# A minibinder against a ricin B lectin domain-containing protein

The target is a ricin B lectin domain-containing protein from Burkholderiaceae.

Target sequence: MAYISMSFQFAQDPTRVLGVAQNNTDGSVIGPNAPVQLRYFTDPNVQTLWDYDPTHGFIILDFSDLNGGGKLAVDFADGKVAAETPLVLRPFTGAPSQRWSISIRPGYITSLANTGLVIDDHYDSRQANNLVWAFPYNGTQAQQWTPVHAFQAVAERAPQSLRA

Starting minibinder: MTKIEVVRELKPFLDRKAVEYAQKGLDNWDPLLEELKEKVAKIAPELDKEEVAMKAILYFAEALAPARFKKAQQ

The predicted pose of the binder on its target:
């Protein structure tokens, strides 16, 4: 089963992407229940790259299983597939709450557990300015994402030699 | 072997390179990429060395940002 290394750019502002706080690429400090957030890709304190399984729809934090721990997947908090549920990392299980499609509704990241729900930027929340959650599809800019291959995303920030 | 298992084997090397590149301000990653292709070929000759070396570069890129940030604060 092939995963595709990806970044998920916020369509109205591609300098912001889906990410998690703490830039520890060995996975030792990023663990279950870490909130999925809208983060600047230039922030040195975030992880912004993901492995996407287009067959089953799993979105796995890149390198989350590097040190022998299990993979961490984008999931509903507590696995509760419901509107207005915050999105967090959870141990990968393959559960329906961990399945997302970028293809059944192009431009959106749609839950395969409930196709009426999409990833939505809950930026105006007084609780957390960078929080994303599952929200009913409404077509607004808050719900629009551009998936890009991770190497392409990194090459835009990399030395000239990788851009060639 | 899987690509992630190869990156796991390369992690100590990649971490050292991230620190070195940040400290020296090196901007040309071509020598690192070529060295990674050679290492991948030895570790997992059955895998596509360009593809796996590119995966390792993604890890390096993620490790480089915090290394550069720490240097800027010193």
């Amino acid at each position: 089963m092939a995963y595709i290394s990806m970044s998920f750019q916020f369509a109205q502002d591609p300098t912001r992407v889906l990410g998690v706080a703490q830039n520890n690429t060995d996975g030792s400090v990023i663990g279950p229940n870490a909130p999925v957030q809208l983060r600047y890709f230039t922030d040195p304190n975030v992880q912004t790259l993901w492995d996407y399984d287009p067959t089953h729809g799993f979105i796995i934090l890149d390198f989350s299983d590097l040190n022998g721990g299990g993979k961490l997947a984008v999931d509903f908090a507590d696995g509760k597939v419901a509107a207005e549920t915050p999105l967090v990392l959870r141990p990968f299980t393959g559960a329906p709450s961990q399945r997302w499609s970028i293809s059944i509704r192009p431009g959106y990241i749609t839950s395969l557990a409930n196709t009426g729900l999409v990833i939505d930027d809950h930026y105006d929340s007084r609780q957390a300015n960078n929080l994303v959650w599952a929200f009913p599809y409404n077509g607004t800019q808050a719900q629009q994402w551009t998936p890009v291959h991770a190497f392409q995303a990194v090459a835009e920030r990399a030395p000239q030699s990788l851009r060639a | 072997m899987t690509k992630i298992e190869v990156v796991r084997e390369l992690k100590p090397f990649l971490d050292r390179k991230a620190v070195e590149y940040a400290q020296k301000g090196l901007d040309n990653w071509d020598p690192l990429l070529e060295e990674l292709k050679e290492k991948v070929a030895k570790i997992a000759p059955e895998l596509d060395k360009e593809e796996v070396a590119m995966k390792a570069i993604l890890y390096f890129a993620e490790a480089l940002a915090p290394a550069r940030f720490k240097k800027a604060q010193q």

All structures and binding outcomes here are computed, not measured.

## Helix 3 beside the target's L49 and F63

Is K55A deleterious to binding? In the binder's helix 3, K55 forms salt bridges with the target's D51 and D62, hydrogen-bonds to S5 and rests against F63.

Yes, predicted binding falls far below that of the starting design, which remains our template. The variant cannot be placed reliably on the target. Alanine has neither lysine's reach nor its charge, so the acidic pair probably loses an important partner.

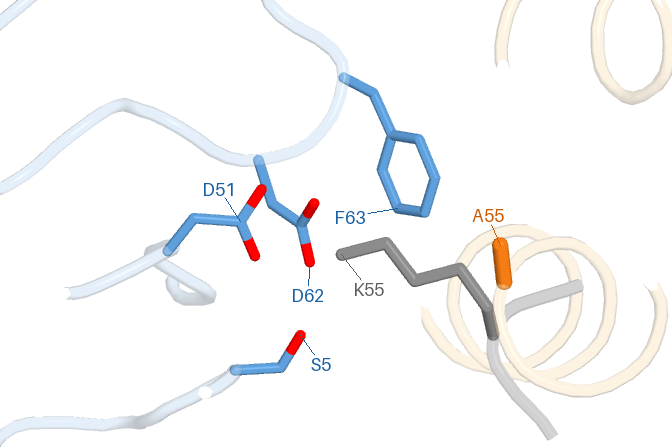
K55A with the target's S5, D51, D62 and F63, showing the old side chain in gray, the new one in orange and target residues in blue. Only one of the repeated predictions is pictured each time, with dashes for its possible hydrogen bonds; a bond that most other predictions lack is treated as absent in the text.

What should we expect from E62D, which shortens a helix 3 glutamate lying against the target's L49?

Binding is likely to be greatly impaired. D62 only grazes the target's Q47, L49 and F63, although the binder's D30 gains packing against the target's S161. Since the charge is unchanged, the likely problem is reach: aspartate is shorter by one methylene.

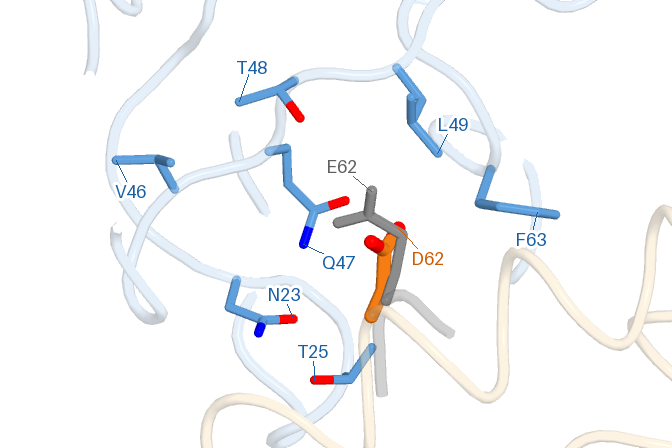
E62D with nearby target residues, including Q47, T48, L49 and F63.

## Helix 1 and the target's L66 loop

The binder's K11, in helix 1, leans on the target's L66. Does K11F retain, exceed or fall short of the template's binding?

It falls far short in the prediction, and no trustworthy bound arrangement emerges. Phenylalanine might seem a natural partner for leucine, but a rigid ring may fit poorly where a slender, flexible chain lay.

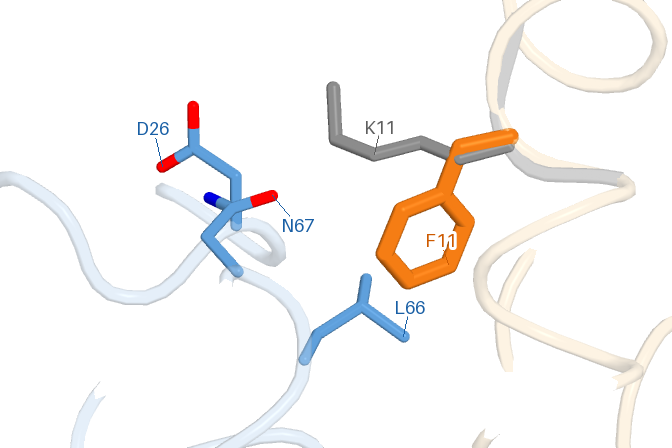
K11F laid onto the template's pose, beside the target's D26, L66 and N67.

Does K11H damage binding, with a smaller, more polar ring replacing the lysine that touches the target's L66?

It does: modelled binding suffers badly, and the binder's placement is again uncertain. Both rings give up lysine's flexibility and dependable positive charge. Either could matter, and these steps cannot separate them.

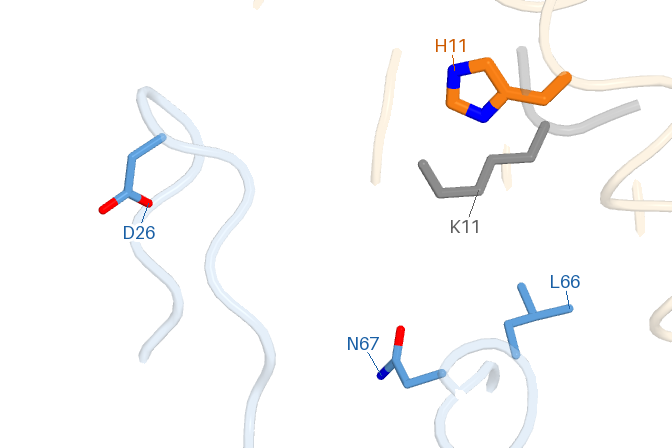
K11H beside the target's D26, L66 and N67.

Is binding gained or reduced with I4K? This helix 1 isoleucine nestles against the target's F63 and L66.

Predicted binding is reduced. K4 still touches F63 and forms salt bridges with the target's D51, D62 and D65, but the target's L66 loses its packing with binder positions 4 and 7 and its backbone hydrogen bond from R8. The new charge pairs apparently do not repay a looser hold on that loop.

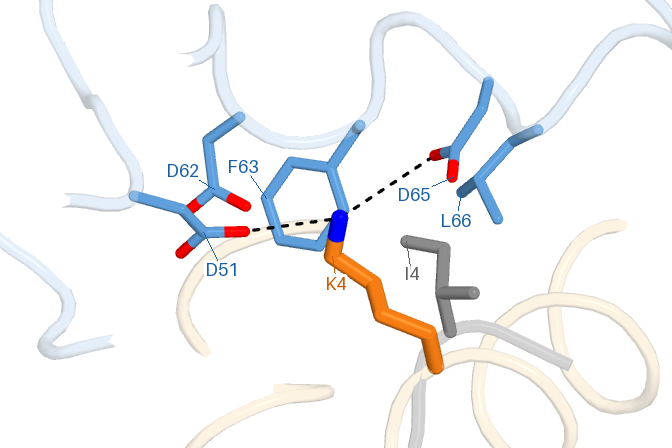
I4K among the target's D51, D62, F63, D65 and L66.

## Along the length of helix 3

Farther along helix 3, the binder's small A65 sits against the target's P44. Is the A65K variant worse at binding than the template?

No, it is predicted to be better, and it becomes the template. K65 keeps the P44 contact, adds packing on the target's T42 and hydrogen-bonds to the backbone of F41 and V46. Lysine probably suits this loop because its hydrocarbon stem can lie along the surface while its amino group reaches backbone carbonyls.

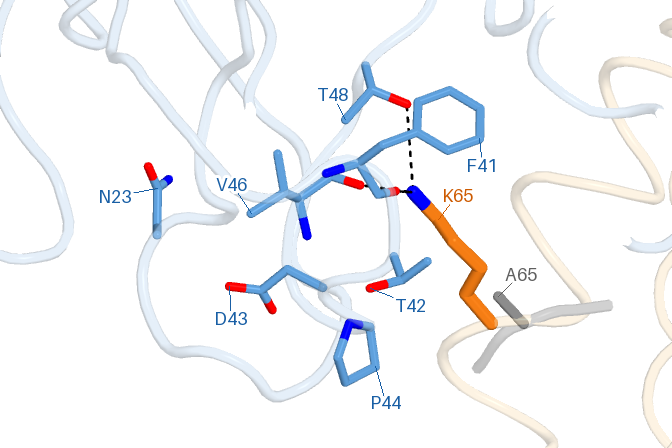
A65K with target residues including F41, T42, D43, P44 and V46.

Is K65F deleterious? It puts an aromatic ring in place of the lysine that now touches the target's T42 and P44 and bonds to F41 and V46.

Yes, severely so in the computation, which finds no dependable way to seat the binder. Phenylalanine's side chain cannot donate hydrogen bonds, suggesting that hydrophobic bulk is no substitute for lysine's polar tip.

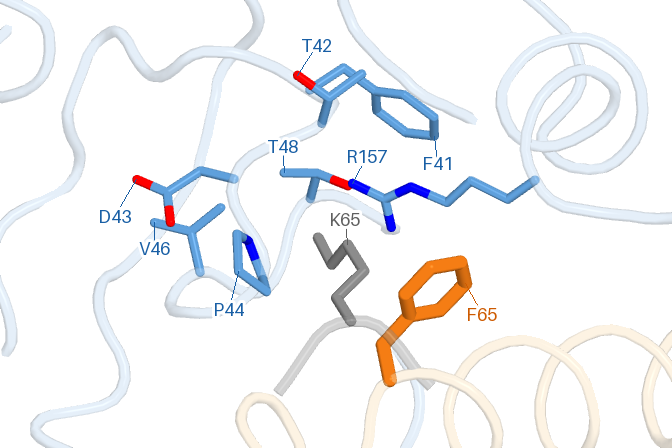
K65F with target residues including F41, T42, P44 and V46.

What is the expected outcome of R68N, given that this helix 3 arginine has no consistent contact with the target?

Binding is likely to be far poorer than the template's, and the variant's position on the target is unresolved. The contacts do not explain this. Lost charge or asparagine's low helix propensity could contribute, but both are conjecture.

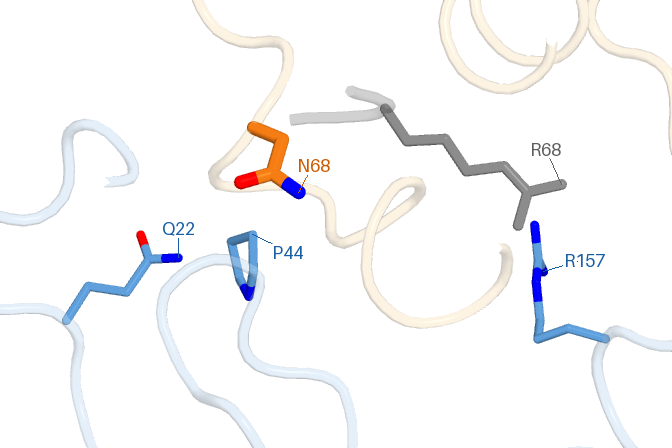
R68N laid onto the template's pose, with the target's Q22, P44 and R157.

The binder's Y59, in helix 3, lies against the target's F63 and L66. Does Y59M match the template's binding, surpass it or fall short?

It is predicted to fall short by a wide margin. M59 touches the same residues, while the binder's V7 loses contact with L66. Touching the same partners need not mean fitting them equally well: a broad, rigid ring may support this hydrophobic cluster better than flexible methionine does.

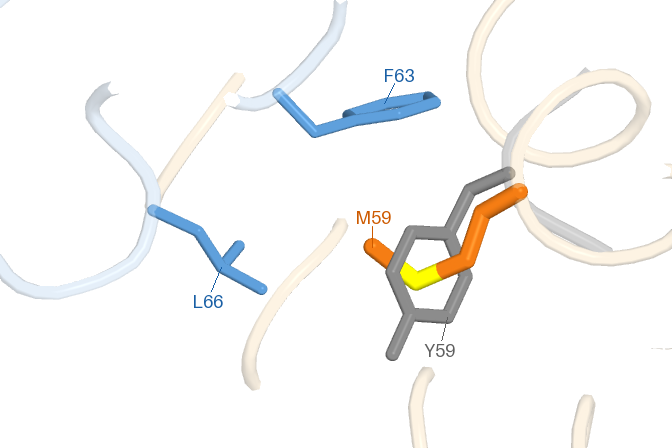
Y59M beside the target's F63 and L66.

Does K55E damage binding? This replacement reverses the charge of the binder lysine that pairs with the target's D51 and D62 and also contacts S5 and F63.

It does, and the computed loss is large. The binder adopts a different pose, in which E55 merely brushes the target's F151. Glutamate cannot replace the salt bridges, and repulsion from the aspartates probably disfavors the original arrangement further.

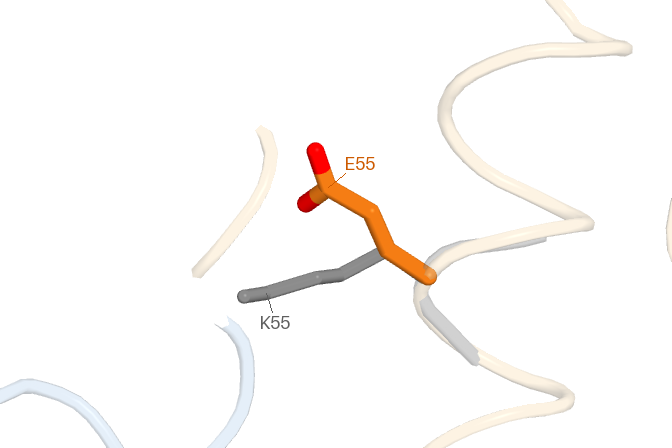
K55E with the template laid onto the variant's pose and no target residue near enough to draw.

Is binding gained or reduced with K55M, which offers the target's S5, D51, D62 and F63 an uncharged chain of roughly lysine's size?

It is expected to be reduced. The pose changes here too, and M55 settles against the target's F151. Taken with alanine and glutamate, this suggests that length alone is insufficient and that the original site needs the positive tip.

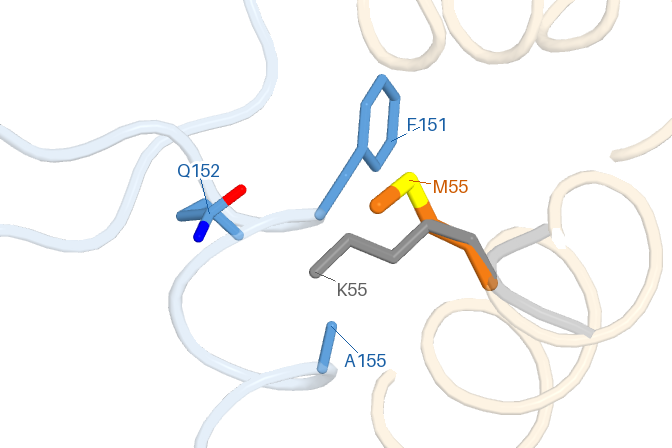
K55M with the template laid onto the variant's pose, near the target's F151, Q152 and A155.

Is K65Y worse at binding than the template? Here a ring bearing a hydroxyl replaces the lysine that bonds to the target's F41 and V46 backbone and rests on T42 and P44.

Yes, it is modelled as worse. Y65 keeps only the packing on T42. As with phenylalanine, a ring seems unable to reproduce lysine's backbone hydrogen bonds, even when it carries a donor. The template keeps K65.

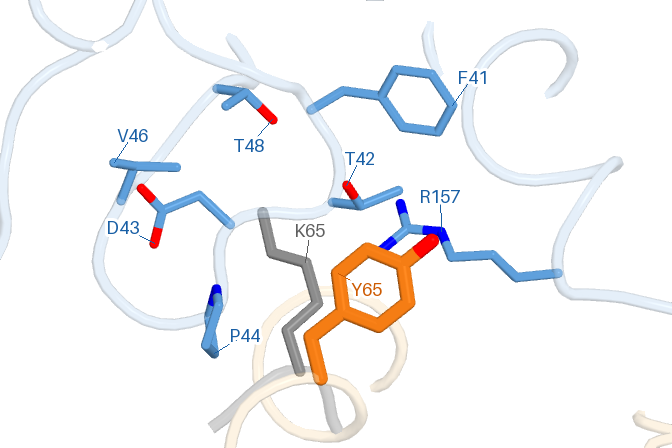
K65Y with target residues including F41, T42, P44 and V46.

## The target's C-terminal stretch and its D62–L66 loop

In the binder's helix 2, W29 packs against the target's A158 and L162. Is W29Y deleterious?

Yes, the prediction is strongly unfavorable. The binder sits differently, and Y29 makes no lasting contact with the target. One possible reason is that tyrosine's hydroxyl is poorly accommodated on this nonpolar patch.

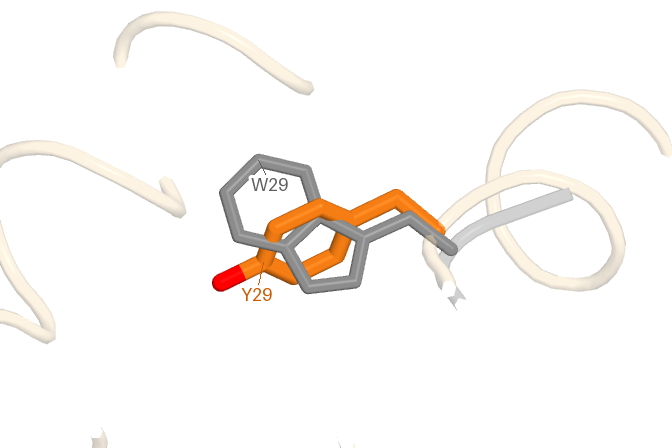
W29Y with the template laid onto the variant's pose and no target residue near enough to draw.

How should R8M compare with the template? This helix 1 arginine rests on the target's L66 and hydrogen-bonds to the backbone of D65 and L66.

Binding is likely to be impaired. M8 preserves the packing on L66 but loses the hydrogen bonds, while elsewhere the binder's N28 gains one to the target's S161. Arginine's polar head thus appears to supply something a hydrophobic chain cannot.

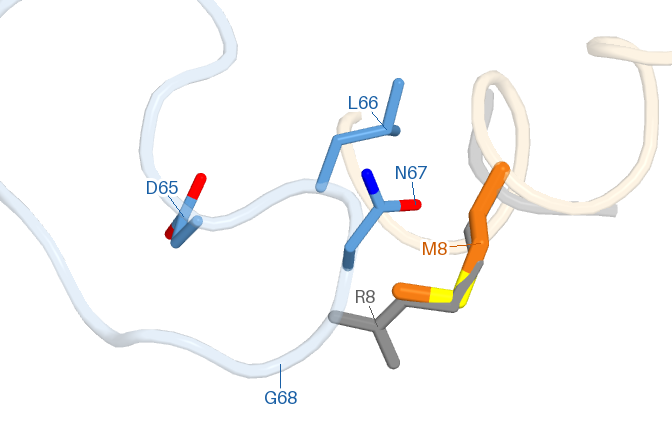
R8M beside the target's D65, L66, N67 and G68.

Does W29F retain, exceed or fall short of the template's binding? It puts a plain phenyl ring where tryptophan meets the target's A158 and L162.

It exceeds it in the prediction and becomes the template, with A65K carried along. F29 packs against the target's P159 and L162. The binder's D30 also gains packing on the target's S161, as does the binder's P66 on the target's P44. A compact, nonpolar ring may seat the binder more snugly, and the contrast with tyrosine points to the hydroxyl as that variant's liability.

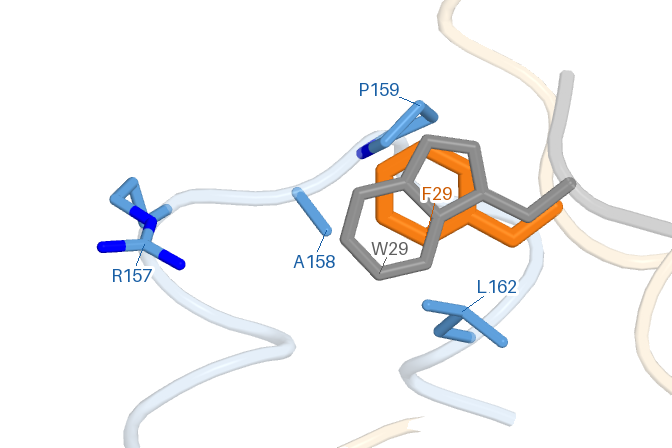
W29F beside the target's R157, A158, P159 and L162.

With F29 in place, does K55M damage binding? The template's K55 still bridges to the target's D51 and D62, bonds to S5 and touches F63.

It does, and this time predicted binding suffers greatly. The binder takes another pose, with M55 against the target's F151 and A155. The replacement in helix 2 apparently does not relieve the need for a positive charge at 55, so K55 stays.

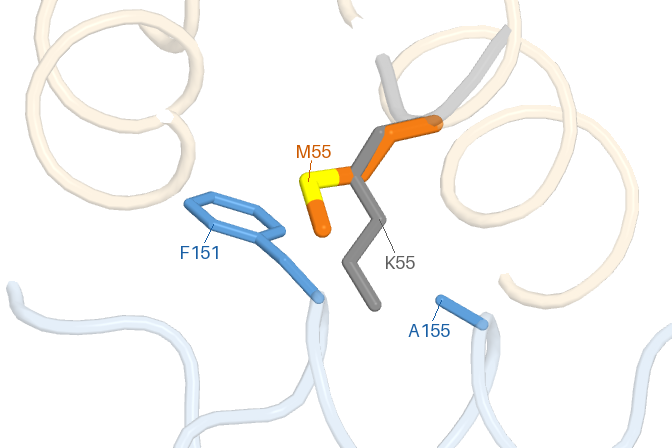
K55M with the template laid onto the variant's pose, near the target's F151 and A155.

## The whole interface

The best design overall is A65K+W29F. It is predicted to bind far better than the start, and its interface is modelled with confidence.

Final sequence: MTKIEVVRELKPFLDRKAVEYAQKGLDNFDPLLEELKEKVAKIAPELDKEEVAMKAILYFAEALKPARFKKAQQ

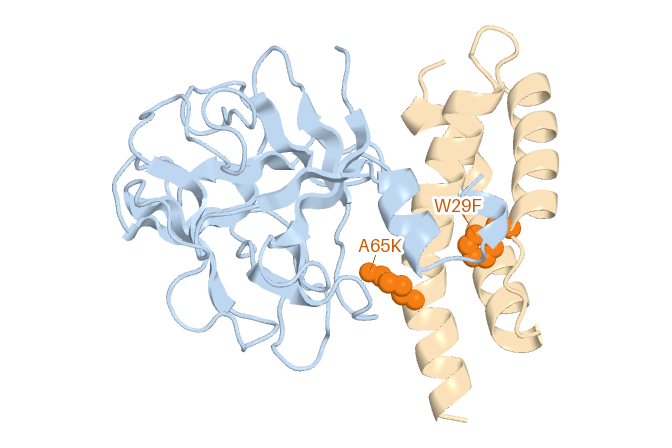
The final complex, with the target pale blue, the binder pale orange and the side chains changed by A65K+W29F as orange spheres.

What, then, does this target want? The predictions favor long, positively charged side chains at particular polar sites: binder K55 for the target's D51 and D62, K65 for the backbone of its F41–V46 loop, and R8 for the backbone of D65 and L66. At binder position 62 they favor glutamate's reach, which in the final model allows hydrogen bonds to the target's T48 and the backbone of L49.

Around the target's F63 and L66, they favor keeping the binder's I4 and Y59, with K11 alongside. Against the target's P159 and L162, phenylalanine is the best ring tried at binder position 29. The binder's V7, M54, I57, L58 and A61 add hydrophobic packing, though no step tests them.

The predictions disfavor removing or reversing the charge at 55, rings at 11 or 65, tyrosine at 29, lysine at 4, aspartate at 62 and methionine at 8 or 59. They also disfavor R68N, a reminder that a residue without a steady target contact is not necessarily free to change.